# Fitting an antibody to a lasso peptide biosynthesis B2 protein

The site on the lasso peptide biosynthesis B2 protein of Rathayibacter iranicus posed a mixed chemical problem. Phenylalanines and prolines offered nonpolar surface, but among them sat two glutamates and an arginine, and covering charged groups costs them their water. The binder, an antibody Fv, had to accommodate both kinds of chemistry.

Target sequence: MQHRSYPFFGLDARDAIAAARVISWLPPDRMQLLMRGISRGARPATIAQTQKARDIVCAPSRRCAGQGCVQRSIAVVVLCRMRSSSPNWRTGFGTEPFIAHAWVEADGQPVGEPEAVARYFVAHAVDVDLLSSRLA

Starting Fv: VH: QVQLVQSGAEVKKPGASVKVSCKASGFTFTGLYIHWVRQAPGQRLEWMGWIEVGSDEKIYDAKFQGRVTITRDTSASTAYMELSSLRSEDTAVYYCARPDTPGDGQEVWGQGTLVTVSS VL: DIVMTQSPDSLAVSLGERATINCKSSQSLLQPLYGFNFFAWYQQKPGQPPKLLIYWADKRASGVPDRFSGSGSGTDFTLTISSLQAEDVAVYYCKQDMFGSTFGGGTKVEIK

The predicted pose of the binder on its target:
Amino acid sequence: MQHRSYPFFGLDARDAIAAARVISWLPPDRMQLLMRGISRGARPATIAQTQKARDIVCAPSRRCAGQGCVQRSIAVVVLCRMRSSSPNWRTGFGTEPFIAHAWVEADGQPVGEPEAVARYFVAHAVDVDLLSSRLA
Amino acid sequence: QVQLVQSGAEVKKPGASVKVSCKASGFTFTGLYIHWVRQAPGQRLEWMGWIEVGSDEKIYDAKFQGRVTITRDTSASTAYMELSSLRSEDTAVYYCARPDTPGDGQEVWGQGTLVTVSS
Amino acid sequence: DIVMTQSPDSLAVSLGERATINCKSSQSLLQPLYGFNFFAWYQQKPGQPPKLLIYWADKRASGVPDRFSGSGSGTDFTLTISSLQAEDVAVYYCKQDMFGSTFGGGTKVEIK
Repeated sequence: MQHRSYPFFGLDARDAIAAARVISWLPPDRMQLLMRGISRGARPATIAQTQKARDIVCAPSRRCAGQGCVQRSIAVVVLCRMRSSSPNWRTGFGTEPFIAHAWVEADGQPVGEPEAVARYFVAHAVDVDLLSSRLA
Repeated sequence: QVQLVQSGAEVKKPGASVKVSCKASGFTFTGLYIHWVRQAPGQRLEWMGWIEVGSDEKIYDAKFQGRVTITRDTSASTAYMELSSLRSEDTAVYYCARPDTPGDGQEVWGQGTLVTVSS
Repeated sequence: DIVMTQSPDSLAVSLGERATINCKSSQSLLQPLYGFNFFAWYQQKPGQPPKLLIYWADKRASGVPDRFSGSGSGTDFTLTISSLQAEDVAVYYCKQDMFGSTFGGGTKVEIK
């Protein structure tokens, strides 16, 4: 059985990073709608798949590795979706202090994030299982 | 029971340093922010800074930048605030506090530590 | 630098009457993307740490009686105690959490 690999992270990752950059300029409500569309029909990504995608998008992009949390989270979703999976996608914030953030979750856990993010208030959410398992 | 327990009162001379401890119990320490706030007698509350326990990231209020150091020991579930170059106006009760989950409206405060700076 | 200005500095109110405390922020505390005000009210009694009363400008913290309510948005905020009780004698502080954290100067509430 031929192994499917990610030897072309430059192509897949580059495309995911570029798409995420454009999407990251949308107003949050429109961003959420588009992210729902991207995630439609995908299988839930595992923690390992999500972490791998995160590592892949952060390797060639300093913004995704650093302060570009919106672009990173979208790029991870897009890259996973190219492989027929998707993590859950979140935006939200911490309070005391206020910290705006965007991240991805698998198995109910933020992936590749500081532990404090698990306590953040979720403002926007896209759930793969809810979208793929519903009549809508 | 969820609580923050601080070290006892201290008396210091001008120019010395003080290190106040804040021990957490009854909850997971590494997913939290710990704030330090002081209150001089008859004065308003002053926010000094915070530490994100998991990452060791910290921010200090500009008033205390250069004199305050906030640290933590995750194995002891304890945060620390050290204030150097003490002056008489640093006499205050020092509090640690942790905010809870956003939207739950629950906070935990330590009992306070009186630090007296006198010659 | 955020300035938080409370008024009045002190307030004497008869038991069972309404107490009203105001706080003004030098900058808007309304986060435009999320629609929440990162503003809170605290109560402090002598010898005790502060206690959270109201968060996000108008949400009561756990265990806080219904007589406490918060209102306002952006730069102007109000704490109302609808029927003052003896146990409400305290100093009340506002706090912003949008840009670091800053407390107001406090308002001492007493029984008239």

All structures were computed, and every gain or loss in binding was a model's judgment of the interface, not a measurement. Numbering runs sequentially along each chain. H: and L: mark the binder's heavy and light chains, and unprefixed residue numbers belong to the target.

## Round 1: L:Q31R

The L:Q31R variant was predicted to be a far weaker binder than the starting design, which remained the running best. In CDR-L1, L:Gln31 had packed against Phe98. With arginine there, the model could not place the antibody reliably, so the new contacts were unknown. A longer, charged side chain may have fitted poorly beside that ring.

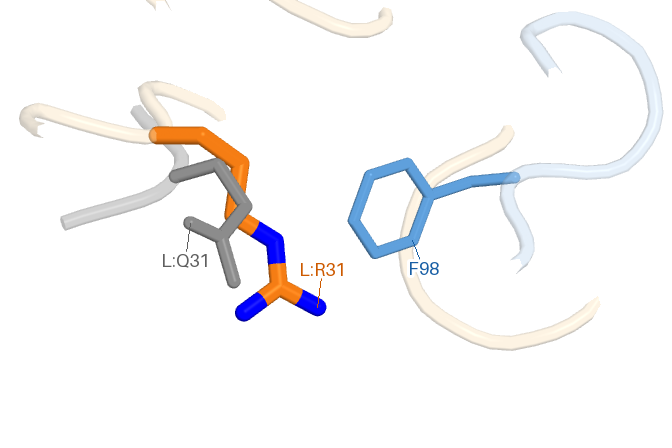
L:Q31R beside Phe98, with the old side chain gray, the new one orange and target residues blue. Dashes in these pictures mark polar contacts in a single prediction; the discussion ignores those that don't recur across predictions.

## Round 2: H:P102A

In the H:P102A variant, the modelled hold on the target was weaker. H:Pro102, in CDR-H3, had rested against Thr95, Tyr120 and Phe121. Alanine offers less surface and frees the backbone, either of which could have mattered, but the pose was too uncertain to tell.

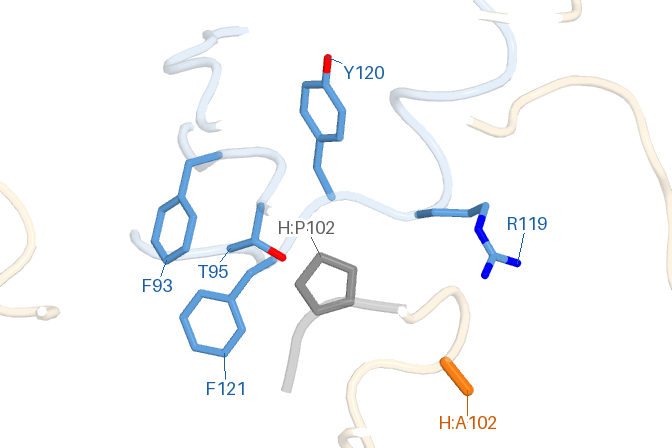
H:P102A laid onto the earlier pose, with Phe93, Thr95, Arg119, Tyr120 and Phe121.

## Round 3: H:T30Y

Incorporating H:T30Y reduced the predicted affinity. H:Thr30, in CDR-H1, had hydrogen-bonded to Glu115 on a target helix. No dependable structure emerged for the variant. Tyrosine carries its hydroxyl much farther from the backbone and plausibly could not reproduce that bond.

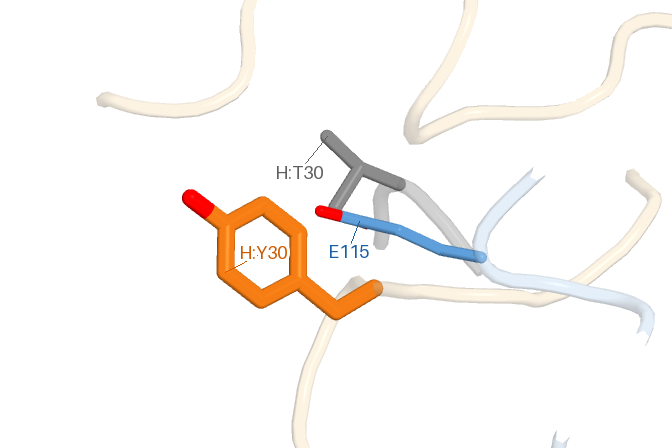
H:T30Y near Glu115.

## Round 4: L:D97S

For L:D97S, computed binding improved, and the variant became the running best. L:Asp97, in CDR-L3, had pressed against Glu96, putting two negative charges together. Serine kept the packing without the charge. Relief of that repulsion probably outweighed the loss of a hydrogen bond from the framework residue L:Tyr42 to Glu96.

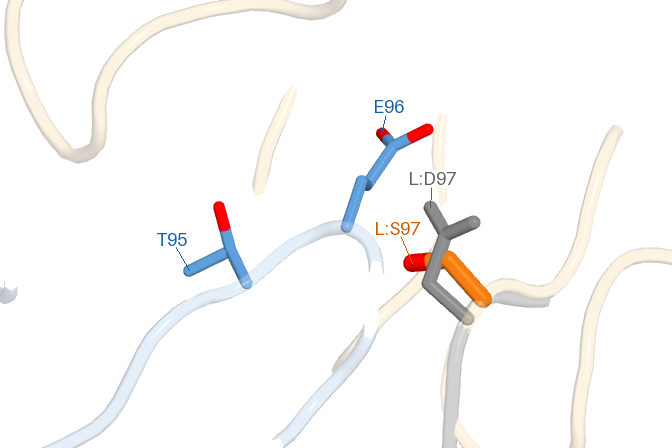
L:D97S with Thr95 and Glu96.

## Round 5: H:P102Y/L:Y34W/L:F38Y/L:S97A

The short version for H:P102Y/L:Y34W/L:F38Y/L:S97A was much worse predicted binding. H:Pro102 had contacted Thr95 and Phe121, and L:Ser97 had touched Glu96. In CDR-L1, L:Tyr34 and L:Phe38 had both lain against Phe93 and Phe98. Three larger side chains may have crowded this aromatic patch, but the variant's placement was unresolved and no single change could be blamed.

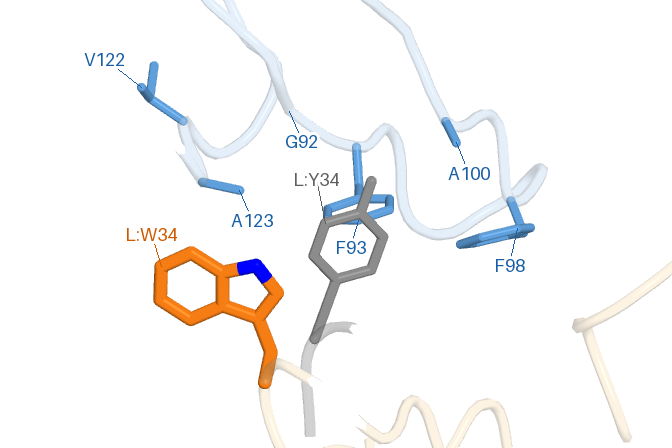
L:Y34W with Gly92, Phe93, Phe98, Ala100, Val122 and Ala123.

## Round 6: H:T28F/H:Y33E/L:F38W/L:S97A

Modelled binding of H:T28F/H:Y33E/L:F38W/L:S97A fell far short of the running best. In CDR-H1, H:Thr28 had only grazed Glu115 and Arg119, whereas H:Tyr33 had packed against Pro97 and Ala116 and hydrogen-bonded to Tyr120. A carboxylate seemed ill suited to that largely nonpolar spot. However, the contacts of L:Phe38 and L:Ser97 were also at stake, and there was no trustworthy pose to inspect.

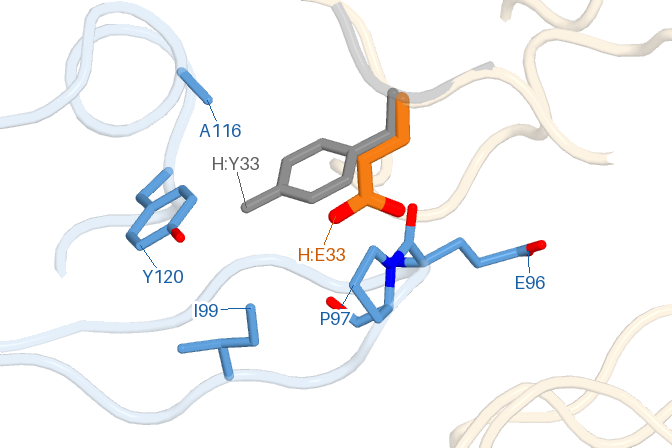
H:Y33E laid onto the earlier pose, with Glu96, Pro97, Ile99, Ala116 and Tyr120.

## Round 7: H:T30R/H:G31D/H:P99G/H:E107W

Set against the running best, H:T30R/H:G31D/H:P99G/H:E107W was a far weaker binder in the prediction. H:Thr30 had bonded to Glu115, and the backbone of H:Gly31 to Arg119. In CDR-H3, H:Pro99 had packed on Glu96, with the like-charged H:Glu107 nearby. The new charges looked complementary on paper, yet the model found no convincing arrangement. Replacing one glycine and introducing another may have disturbed both loops.

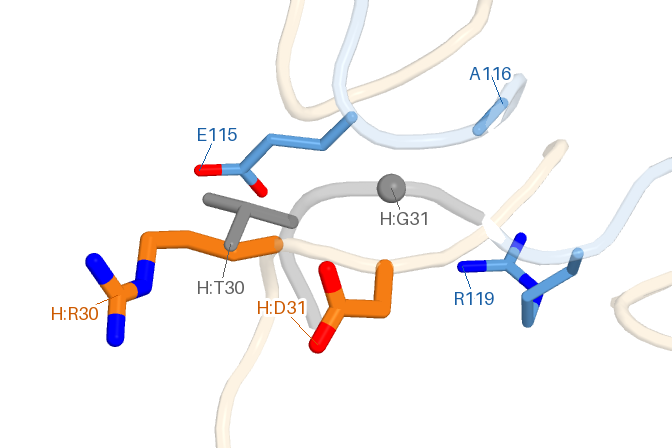
H:G31D and H:T30R with Glu115, Ala116 and Arg119.

## Round 8: L:K95Y

With L:K95Y, the binder's computed grip loosened. L:Lys95, in CDR-L3, had formed a salt bridge with Glu96. Tyrosine packed against the glutamate and hydrogen-bonded to it, L:Ser97 traded its packing there for a hydrogen bond, and H:Glu107 no longer sat close to it. Even together, these neutral contacts and the eased repulsion apparently could not replace a positive counter-charge.

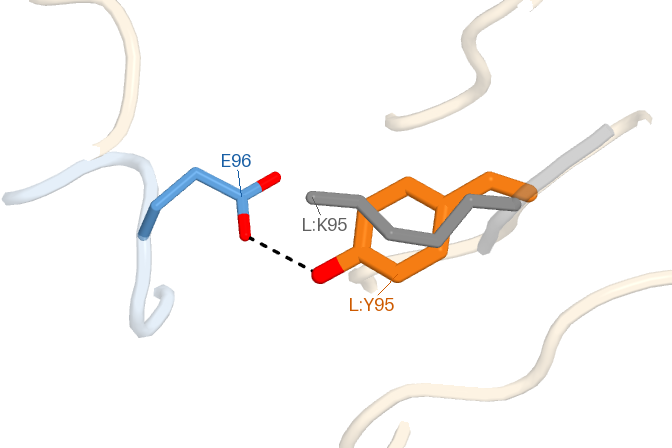
L:K95Y beside Glu96.

## Round 9: H:Y33L

Introducing H:Y33L sharply reduced the expected affinity and left the binding mode in doubt. Leucine is hydrophobic, but lacks both the flat ring that had met Pro97 and Ala116 and the hydroxyl that had reached Tyr120. Because this change came alone, it suggested that the position needed more than nonpolar bulk.

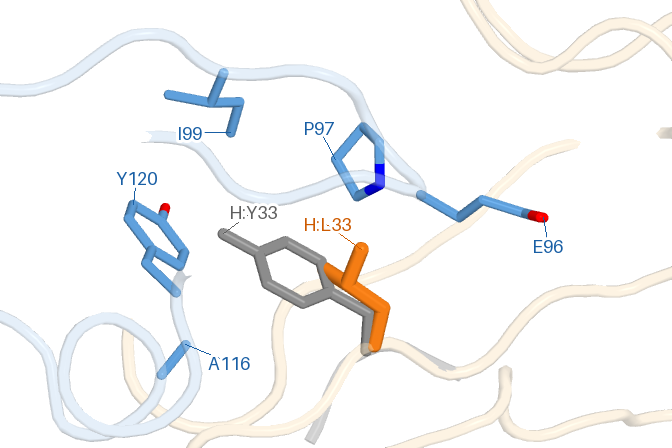
H:Y33L laid onto the earlier pose, with Glu96, Pro97, Ile99, Ala116 and Tyr120.

## Round 10: H:Y33N/H:P102M/L:F36L/L:F38Y

For H:Y33N/H:P102M/L:F36L/L:F38Y, predicted binding deteriorated severely, and no pose was credible. Asparagine can hydrogen-bond, but is much shorter than H:Tyr33. In CDR-L1, L:Phe36 gave up the ring that had met Phe93 and Phe121, while H:Pro102 and L:Phe38 were altered on the same patch. Losing the tyrosine might have sufficed, judging by round 9, but the effects could not be separated.

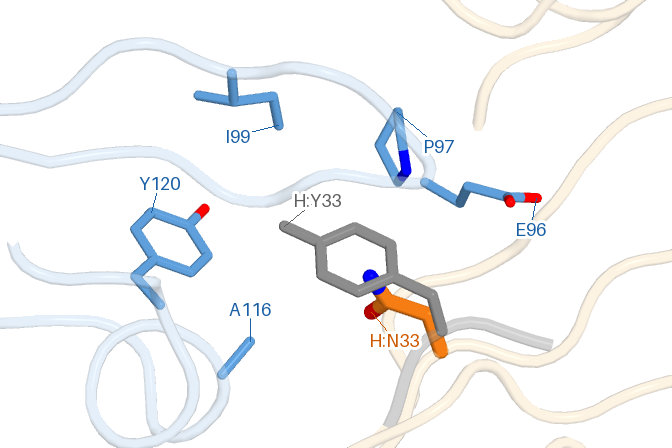
H:Y33N laid onto the earlier pose, with Glu96, Pro97, Ile99, Ala116 and Tyr120.

## Round 11: H:G31N/H:H35N/H:E52V/L:Y34L

The verdict on H:G31N/H:H35N/H:E52V/L:Y34L was much poorer computed binding. H:Gly31 had bonded to Arg119, and H:His35 of CDR-H1 had packed on Glu96 and bonded to its backbone. H:Glu52 of CDR-H2 had touched Ala116, and L:Tyr34 had covered Phe93, Phe98 and Ala123. Shortening three of these side chains may have removed too much contact, though the model offered no firm geometry to check.

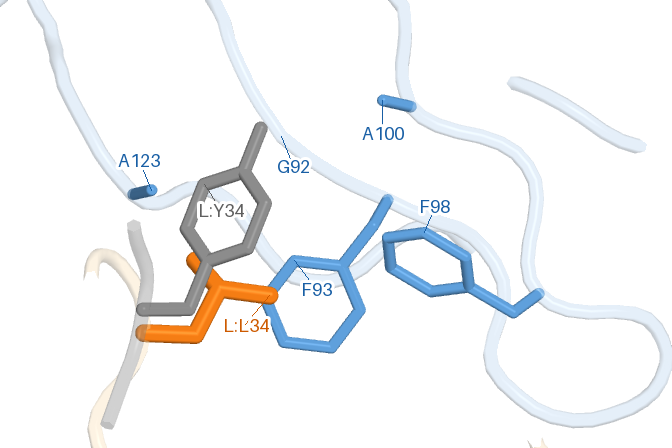
L:Y34L laid onto the earlier pose, with Gly92, Phe93, Phe98, Ala100 and Ala123.

## Round 12: H:T30I/H:L32P/H:P99A/L:Y34T

The H:T30I/H:L32P/H:P99A/L:Y34T variant greatly underperformed the running best in modelled binding and could not be positioned with any certainty. Isoleucine lacks the hydroxyl that H:Thr30 had offered Glu115, and proline could have bent CDR-H1 where H:Leu32 had met Arg119. Alanine and threonine offered less surface to Glu96 and the aromatic patch, respectively. Any of these could have contributed.

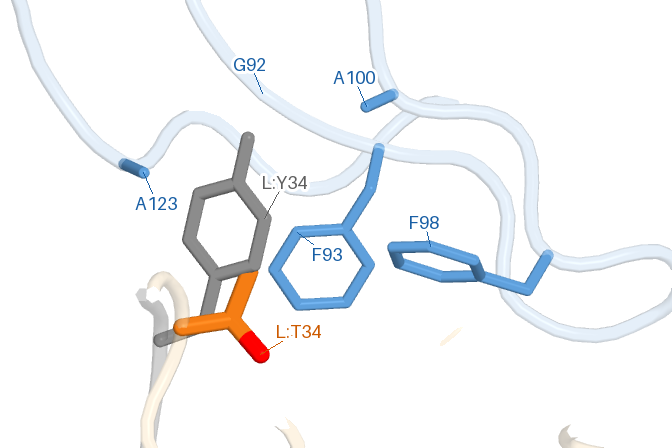
L:Y34T laid onto the earlier pose, with Gly92, Phe93, Phe98, Ala100 and Ala123.

## Round 13: H:P99L

The H:P99L variant was a stronger predicted binder than the running best and replaced it. Leucine packed on Glu96 as proline had, but the neighboring H:Asp100 gained a salt bridge and a backbone hydrogen bond to Arg119. L:Phe38 and L:Trp56 lost contact with Thr95. The benefit may have been indirect, with leucine letting CDR-H3 settle so that the aspartate could reach the arginine.

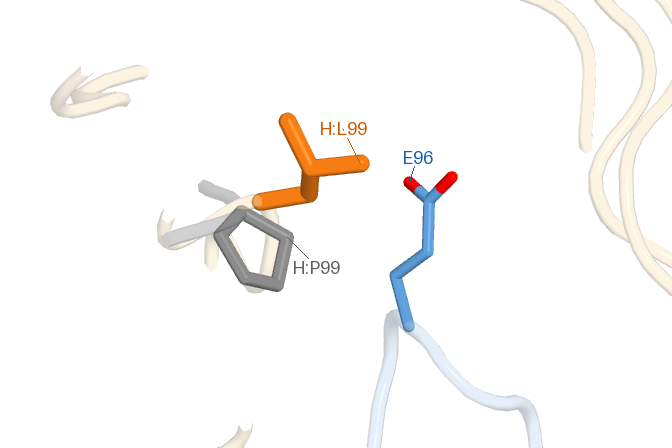
H:P99L beside Glu96.

## Round 14: H:E52Y/H:E107P/L:L33F/L:M98L

In the H:E52Y/H:E107P/L:L33F/L:M98L variant, the modelled hold was stronger, and all four changes were carried forward. Where glutamate had only touched Ala116, H:Tyr52 packed on Pro114 and Ala116 and hydrogen-bonded to the backbone of Glu115 and Ala116. H:Pro107 made no lasting contact, but removed a negative charge near Glu96. In CDR-L1, L:Phe33 kept the contact with Pro28 and added His124. In CDR-L3, L:Leu98 reached Phe98, where methionine had made no stable target contact.

Elsewhere, the backbone of H:Gly31 gained bonds to Glu115 and Arg119, and H:His35 picked up Pro97. Arg119 lost its backbone bond from H:Asp100 and a salt bridge with H:Asp104, and L:Ser97 stopped packing on Glu96. Broader coverage and less repulsion plausibly explained the gain, though no one change could take the credit.

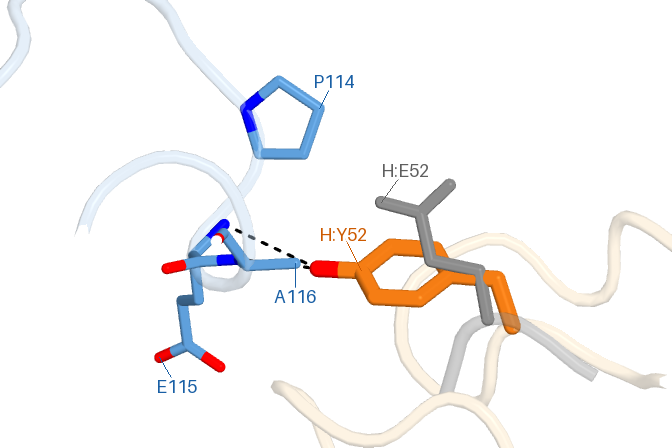
H:E52Y with Pro114, Glu115 and Ala116.

## Round 15: H:P102R

Incorporating H:P102R left the predicted affinity about the same, and the change was not kept. By now H:Pro102 only brushed Thr95 and Arg119. Arginine packed against Arg119 and hydrogen-bonded to its backbone, but the proximity of two positive charges may have offset those contacts. Proline was evidently not essential in this background.

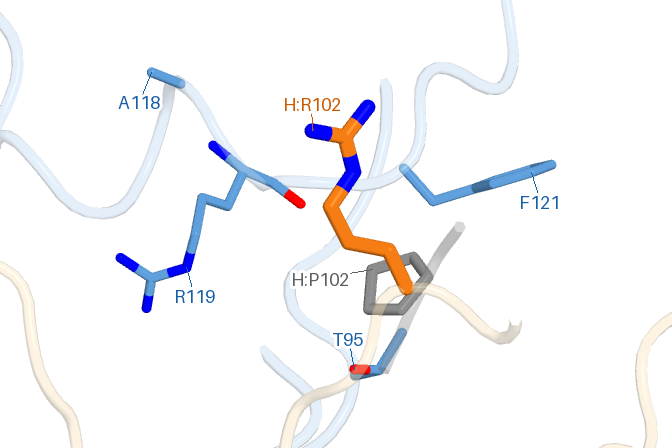
H:P102R with Thr95, Ala118, Arg119 and Phe121.

## What the target wanted

The best design overall came from round 14 and carried H:E52Y/H:P99L/H:E107P/L:L33F/L:D97S/L:M98L. Its interface was modelled with confidence, and its predicted binding far exceeded that of the start.

Final Fv: VH: QVQLVQSGAEVKKPGASVKVSCKASGFTFTGLYIHWVRQAPGQRLEWMGWIYVGSDEKIYDAKFQGRVTITRDTSASTAYMELSSLRSEDTAVYYCARLDTPGDGQPVWGQGTLVTVSS VL: DIVMTQSPDSLAVSLGERATINCKSSQSLLQPFYGFNFFAWYQQKPGQPPKLLIYWADKRASGVPDRFSGSGSGTDFTLTISSLQAEDVAVYYCKQSLFGSTFGGGTKVEIK

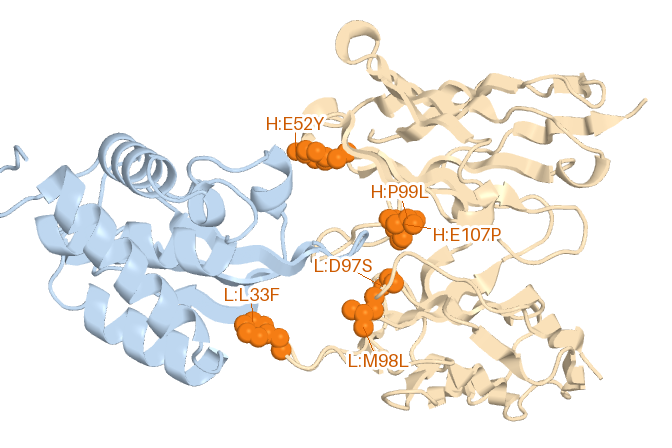
The final complex, with the target pale blue, the binder pale orange and side chains differing from the start as orange spheres.

Around Glu96, the predictions favored a positive partner at L:95, a small neutral residue at L:97 and leucine at H:99, with H:His35 bonding to the target backbone. Along the helix, they favored a short hydrogen-bond donor at H:30 for Glu115 and an arrangement that let H:Asp100 pair with Arg119. H:Tyr33 supplied both a ring and a hydroxyl, as did H:Tyr52, although the latter was never tested alone.

The patch of Phe93, Phe98 and Phe121 was covered by the rings of L:Tyr34, L:Phe36, L:Phe38 and L:Trp56, with L:Gln31, L:Phe33 and L:Leu98 extending the contact. Every variant altering L:34, L:36 or L:38 fared badly in the model, but always alongside other changes. The clearest things to avoid, on these predictions, were an acid pressed against Glu96, loss of its lysine partner, replacement of H:Tyr33, arginine at L:31, tyrosine at H:30 and, at least in the starting design, alanine at H:102.